Mutational analysis of a minibinder against a bacterial protein

The target was a bacterial large polyvalent protein associated domain-containing protein, possibly represented here by a single domain.

Target sequence: MKFVIQGLKYDTDKMKKIANVKKWYETNSPLVKAIYGNREVGTTYDCELWRSEKGNWLLTHTEDYNKKVGHAITEEEAKSLLMRYAPDIYETEFEEIPEA

Starting binder sequence: SLIIIILIILIIINIIIALKILKKKEEEGEPGKENNKIVYEVGKEKAEKNGEPFDPELYKPQEHYSEDDRKVDALFIITVILAILLYYELTN

Folding the sequences together gives this model.
Amino acid sequence: MKFVIQGLKYDTDKMKKIANVKKWYETNSPLVKAIYGNREVGTTYDCELWRSEKGNWLLTHTEDYNKKVGHAITEEEAKSLLMRYAPDIYETEFEEIPEA
Amino acid sequence: SLIIIILIILIIINIIIALKILKKKEEEGEPGKENNKIVYEVGKEKAEKNGEPFDPELYKPQEHYSEDDRKVDALFIITVILAILLYYELTN
């Protein structure tokens, strides 16, 4: 899969798949926004998390008709998603999580 | 007339379907909102710790035009068309 996001090319053939995670996206429909005003409504997707050699992070998911969607995310969000959905992988990629 | 009755029923059905989709979107939001809040606070803390300016735009929830958004928008357009047809039948 290939994406161009903010002037950077993300090619999953050249990136490492790190984990499977879930990601909630806020609606971008003007109509839905008009109905709900300031209330945050949206949709949760099952996503794949990818990391480039340069350390850039990509989330991908698939929609109906095999449409591939990709979004660039911050390292802070990648860490949060890994802590929540794949903590063992977080410890491999970053640091050991402190005991409670 | 039969045509008028059919148009009214179709409009009601479209509204019911749209409301069900919108209720689903309301219910899906709570886990994602919590995660966005955590990421925002972690990013703010990191910027303060490093003495860097915090950019809240980097940490606002990402938006996406979902399949459900497309369905609701389409149902709205169809309902507007049906309402125009209903007005025509009522005036002729």

All structures and effects on binding were predicted by computation, and none was measured.

The first mutant, E63I, came out behind the starting design in the prediction. In the binder's loop, the glutamate had formed a salt bridge with target K33 while lying near the like charge of target E26. Isoleucine lay against target E26 and N28, and more distant contacts were lost, including a hydrogen bond from binder E26 to target Y36. The branched side chain may have unsettled the fit, and the starting design remained the baseline.

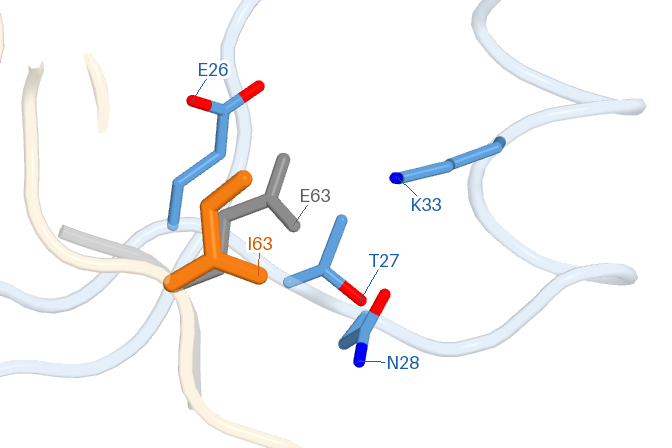
E63I with target E26, T27, N28 and K33; in the close-ups the old side chain is gray, the new one orange and the target's residues blue. Here and below, any dashes link polar atoms that lie close in one sampled model; a bond that most other predictions lack is treated as absent in the text.

G29A, in the binder's first helix, left the prediction essentially unchanged. Glycine had grazed target W24, and the added methyl group made only glancing contact with W24, E40 and V41. The mutation was set aside.

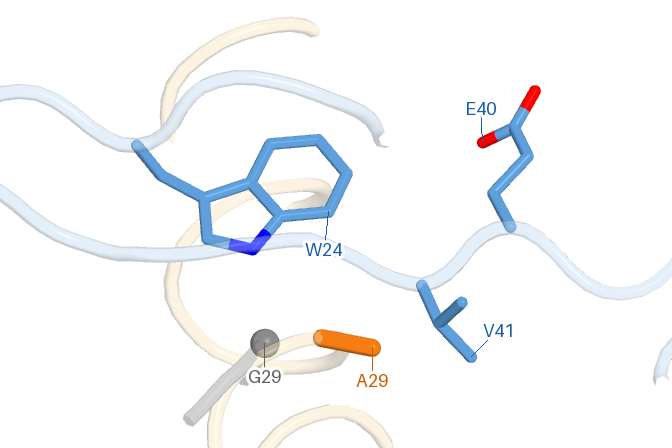
G29A with target W24, E40 and V41.

With V42A, further along that helix, the design came out ahead. Valine had only brushed target E76, whereas alanine rested against it, and binder Y59 gained a hydrogen bond to the same glutamate. The smaller side chain probably allowed a closer approach to the target helix. This mutant became the baseline.

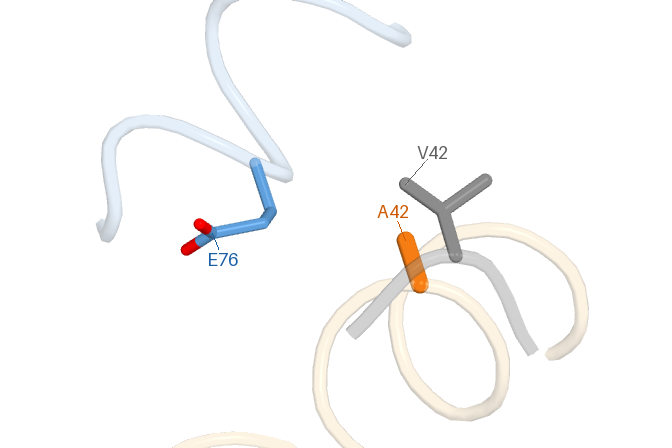
V42A with target E76.

The first-helix pair E28Q/K46E fell far behind and was discarded. Glutamine lost the hydrogen bond that binder E28 had made to the backbone of target T44. At position 46, the salt bridge to target E76 disappeared, and binder V39 and A42 also lost touch with E76. Charge repulsion was a plausible cause, although the two mutations were not separated.

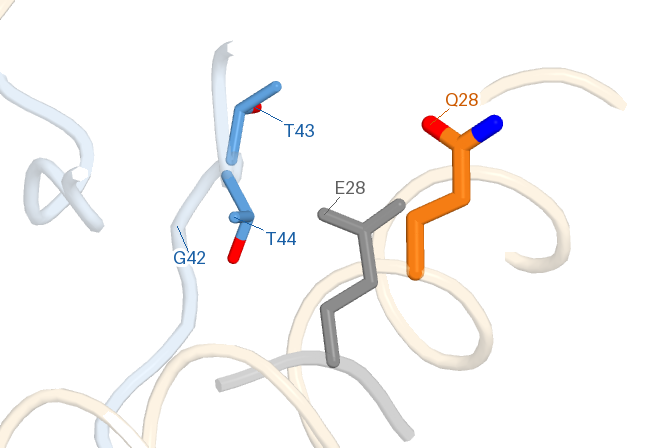
E28Q with target G42, T43 and T44.

K25M, also in the first helix, moved ahead in the prediction and was carried forward. Lysine had touched target G42 and hydrogen-bonded to T43. Methionine gave up that bond but lay across V41 and G42, with a backbone-to-backbone hydrogen bond to G42, while binder S66 settled against target T43 and Y45. A flexible, nonpolar side chain appeared to suit this target loop.

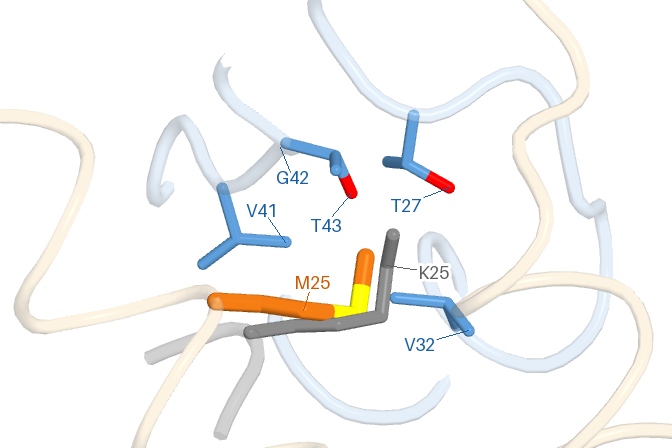
K25M with target T27, V32, V41, G42 and T43.

The loop mutant H64Y finished level with the baseline and was not kept. Histidine had nestled among target Y25, Y45, V69 and H71, hydrogen-bonding to target E63 and, through its backbone, to target E26 and N28. Tyrosine preserved all of this and added packing against target H61 and E63, though binder Q62 lost its bond to the backbone of target A72. The site seemed to accept either polar aromatic ring.

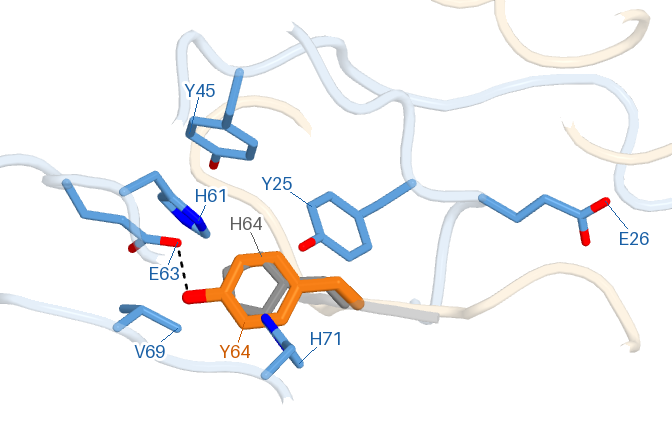
H64Y with target Y25, E26, Y45, H61, E63, V69 and H71.

Q62K/D73N, in the loop and second helix respectively, came out far behind. Lysine retained the glutamine's contacts with target Y25 and E26 but not its hydrogen bond to the A72 backbone, while asparagine bonded to target S29 as aspartate had. Binder D69 also lost its bond to the backbone of target N28. Both mutations made the binder more positive, but neither could be singled out, and the pair was dropped.

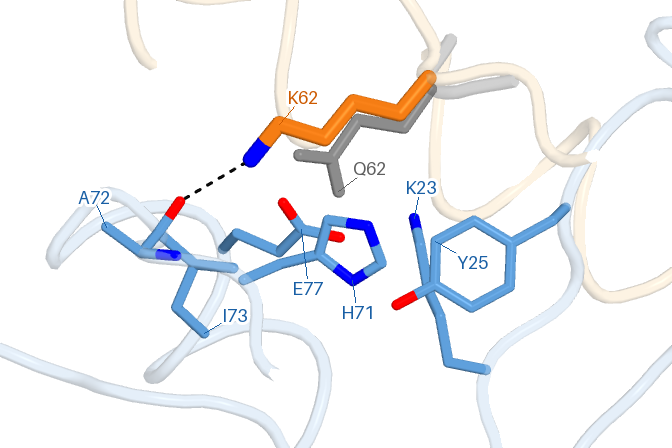
Q62K with target K23, Y25, H71, A72, I73 and E77.

For G29A/E67R, the prediction put the mutant ahead, and it became the baseline. Alanine now sat against target W24, and binder E28 gained hydrogen bonds to target W24 and T44. In the second helix, binder E67 had lain near the like charge of target D64. Arginine removed that pairing, lay along target Y45 and hydrogen-bonded to the T44 backbone. Since G29A alone had been neutral on an earlier baseline, arginine was the likelier contributor, but it was not tested alone.

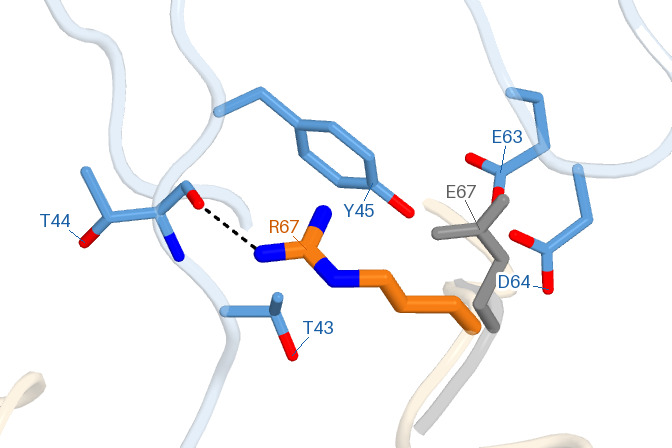
E67R with target T43, T44, Y45, E63 and D64.

Y59M, in the binder's loop, came out behind and was not adopted. Tyrosine had rested against target T74 and E76 and hydrogen-bonded to E76. Methionine, with neither ring nor hydroxyl group, held no persistent contact with the target, which probably accounted for the decline.

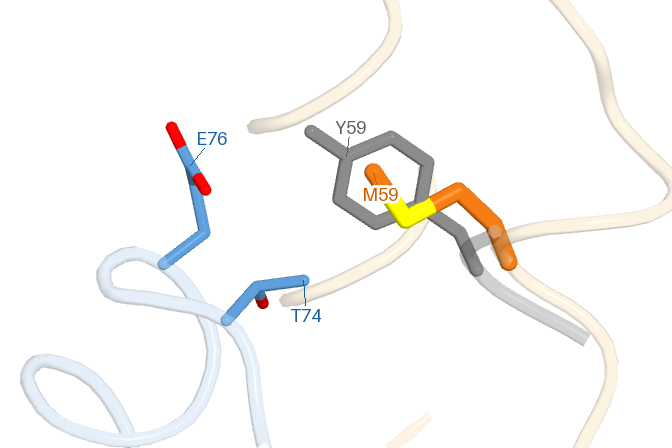
Y59M with target T74 and E76.

Another loop mutant, Y65P, trailed the baseline by a wide margin and was rejected. Tyrosine had covered target N28 and S29, whereas proline merely skimmed target N28, Y45 and E63. Hydrogen bonds from binder H64, Q62 and M25 to the target backbone were also lost. Proline restricts the chain and lacks an amide hydrogen, so it may have distorted the loop as well as removing a broad contact.

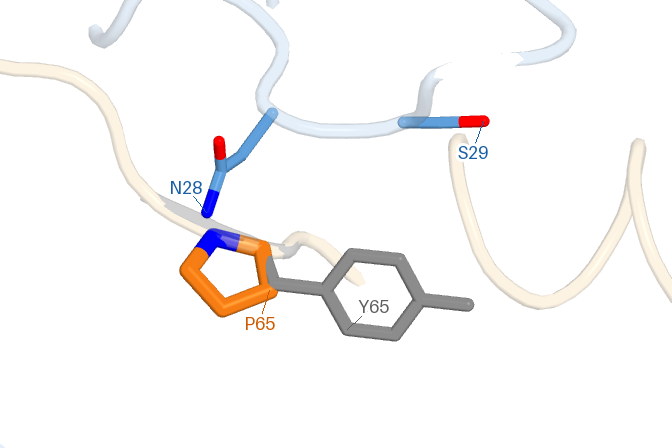
Y65P with target N28 and S29.

Y59Q also finished behind, leaving the baseline in place. Glutamine can donate hydrogen bonds, yet it made only faint contact with target T74 and E76, and binder L58 slipped off T74. Together with Y59M, this suggested that the loop needed tyrosine's combination of a rigid ring and a far-reaching hydroxyl.

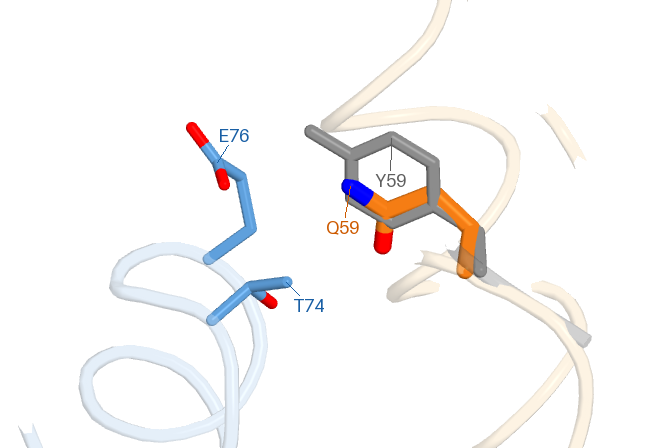
Y59Q with target T74 and E76.

The prediction barely changed with I38V, in the first helix. Both side chains only grazed target S80, so shortening the residue presumably mattered little at this edge of the interface. Isoleucine was retained.

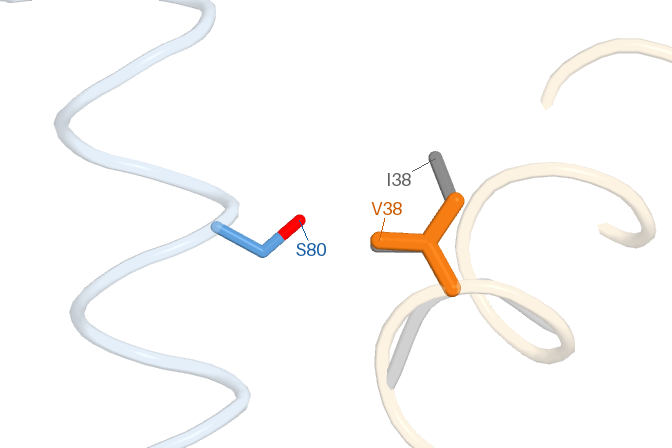
I38V with target S80.

E63A came out on a par with the baseline and was not carried forward. Alanine touched target E26 and N28, giving up both the salt bridge to target K33 and the repulsion from target E26, effects that may have cancelled. Binder H64 also lost its backbone bond to N28 without evident cost. Although the baselines differed, this suggested that the earlier decline with isoleucine owed more to its shape than to the missing salt bridge.

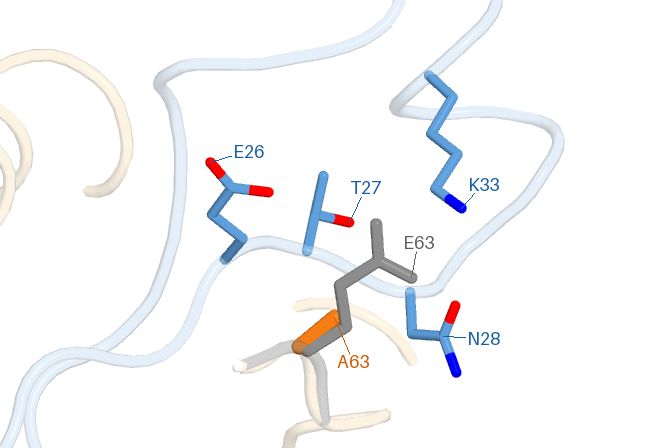
E63A with target E26, T27, N28 and K33.

A29M/S66K fell far behind and was abandoned. In the baseline, A29 of the first helix met target W24, and S66 of the loop fitted against target T43 and Y45, hydrogen-bonding to T43. The mutant could not be placed reliably on the target, so its contacts could not be interpreted. Crowding by either longer side chain, or both, was a possible explanation.

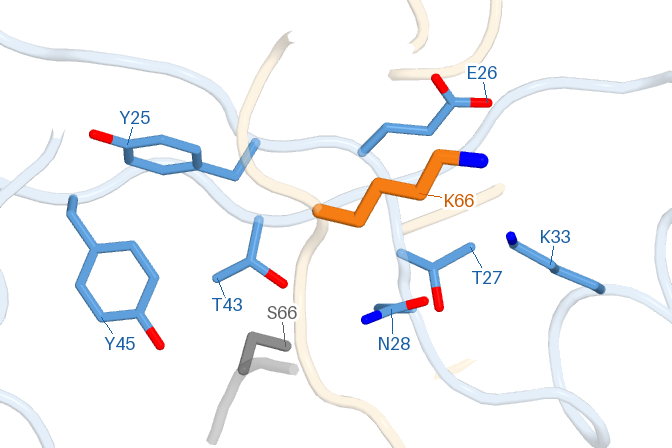
S66K, laid onto the baseline pose, with target Y25, E26, T27, N28, K33, T43 and Y45.

With L58F, in the loop, the design came out behind. Phenylalanine lay against target T74 just as leucine had, and the contacts offered no explanation for the difference. Leucine stayed.

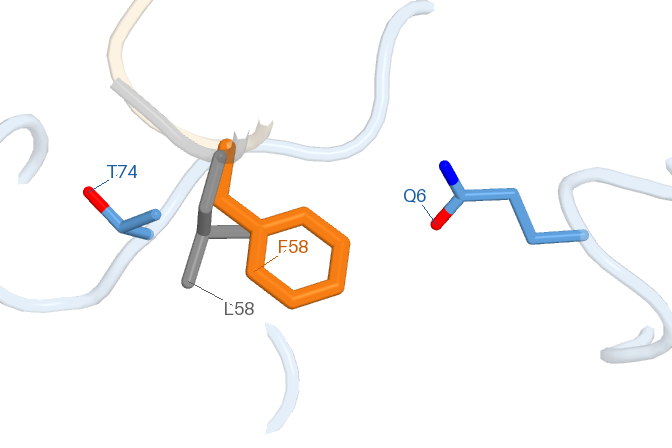
L58F with target Q6 and T74.

R67F, in the second helix, ended far behind in the prediction and was not kept. Phenylalanine retained a backbone hydrogen bond to target Y45 but lay against target D64 instead, losing arginine's bonds to target T44 and E63. Binder M25 also lost its backbone bond to target G42. A rigid, nonpolar ring was probably ill suited to a surface lined with acids and hydrogen-bonding groups.

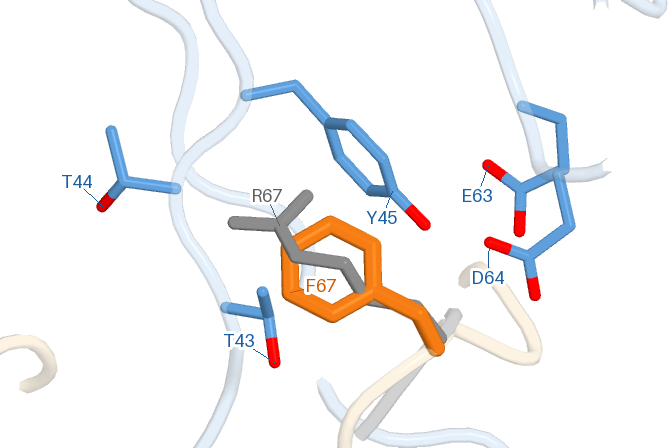
R67F with target T43, T44, Y45, E63 and D64.

The best design overall carried K25M/G29A/V42A/E67R. It came out far ahead of the starting design, with a confidently predicted interface.

Final binder sequence: SLIIIILIILIIINIIIALKILKKMEEEAEPGKENNKIVYEAGKEKAEKNGEPFDPELYKPQEHYSRDDRKVDALFIITVILAILLYYELTN

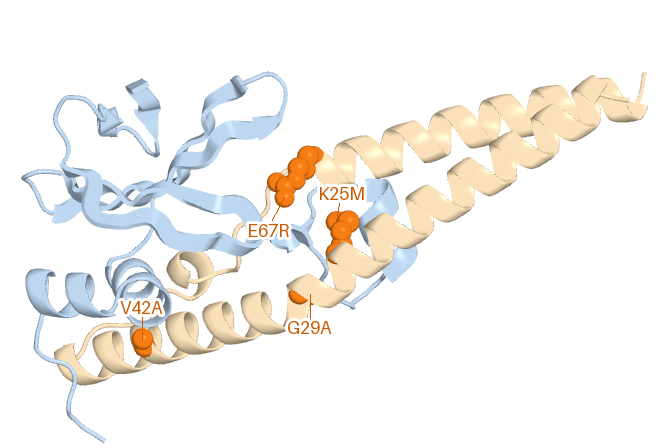
The final complex, with the target in pale blue, the binder in pale orange and the side chains that differ from the start as orange spheres.

Taken together, the predictions favored a binder whose loop followed target residues 25 to 29, held by backbone hydrogen bonds from Q62 and H64. Within that loop they favored histidine or tyrosine at 64, tyrosine rather than proline at 65, and the small, polar S66. Binder position 63 tolerated glutamate or alanine. Around target T74 and E76, the preferred binder residues were leucine at 58, tyrosine at 59, a small alanine at 42 and a positive lysine at 46. Near target W24 and residues 41 to 45, the best design offered a nonpolar methionine at 25, glutamate at 28, alanine at 29 and arginine at 67.

The predictions disfavored proline at binder position 65, isoleucine at 63, phenylalanine at 58 or 67, and methionine or glutamine at 59. On the less certain evidence of paired mutations, they also argued against an acid facing target E76, long side chains at binder positions 29 and 66, and replacing binder E28, Q62 or D73.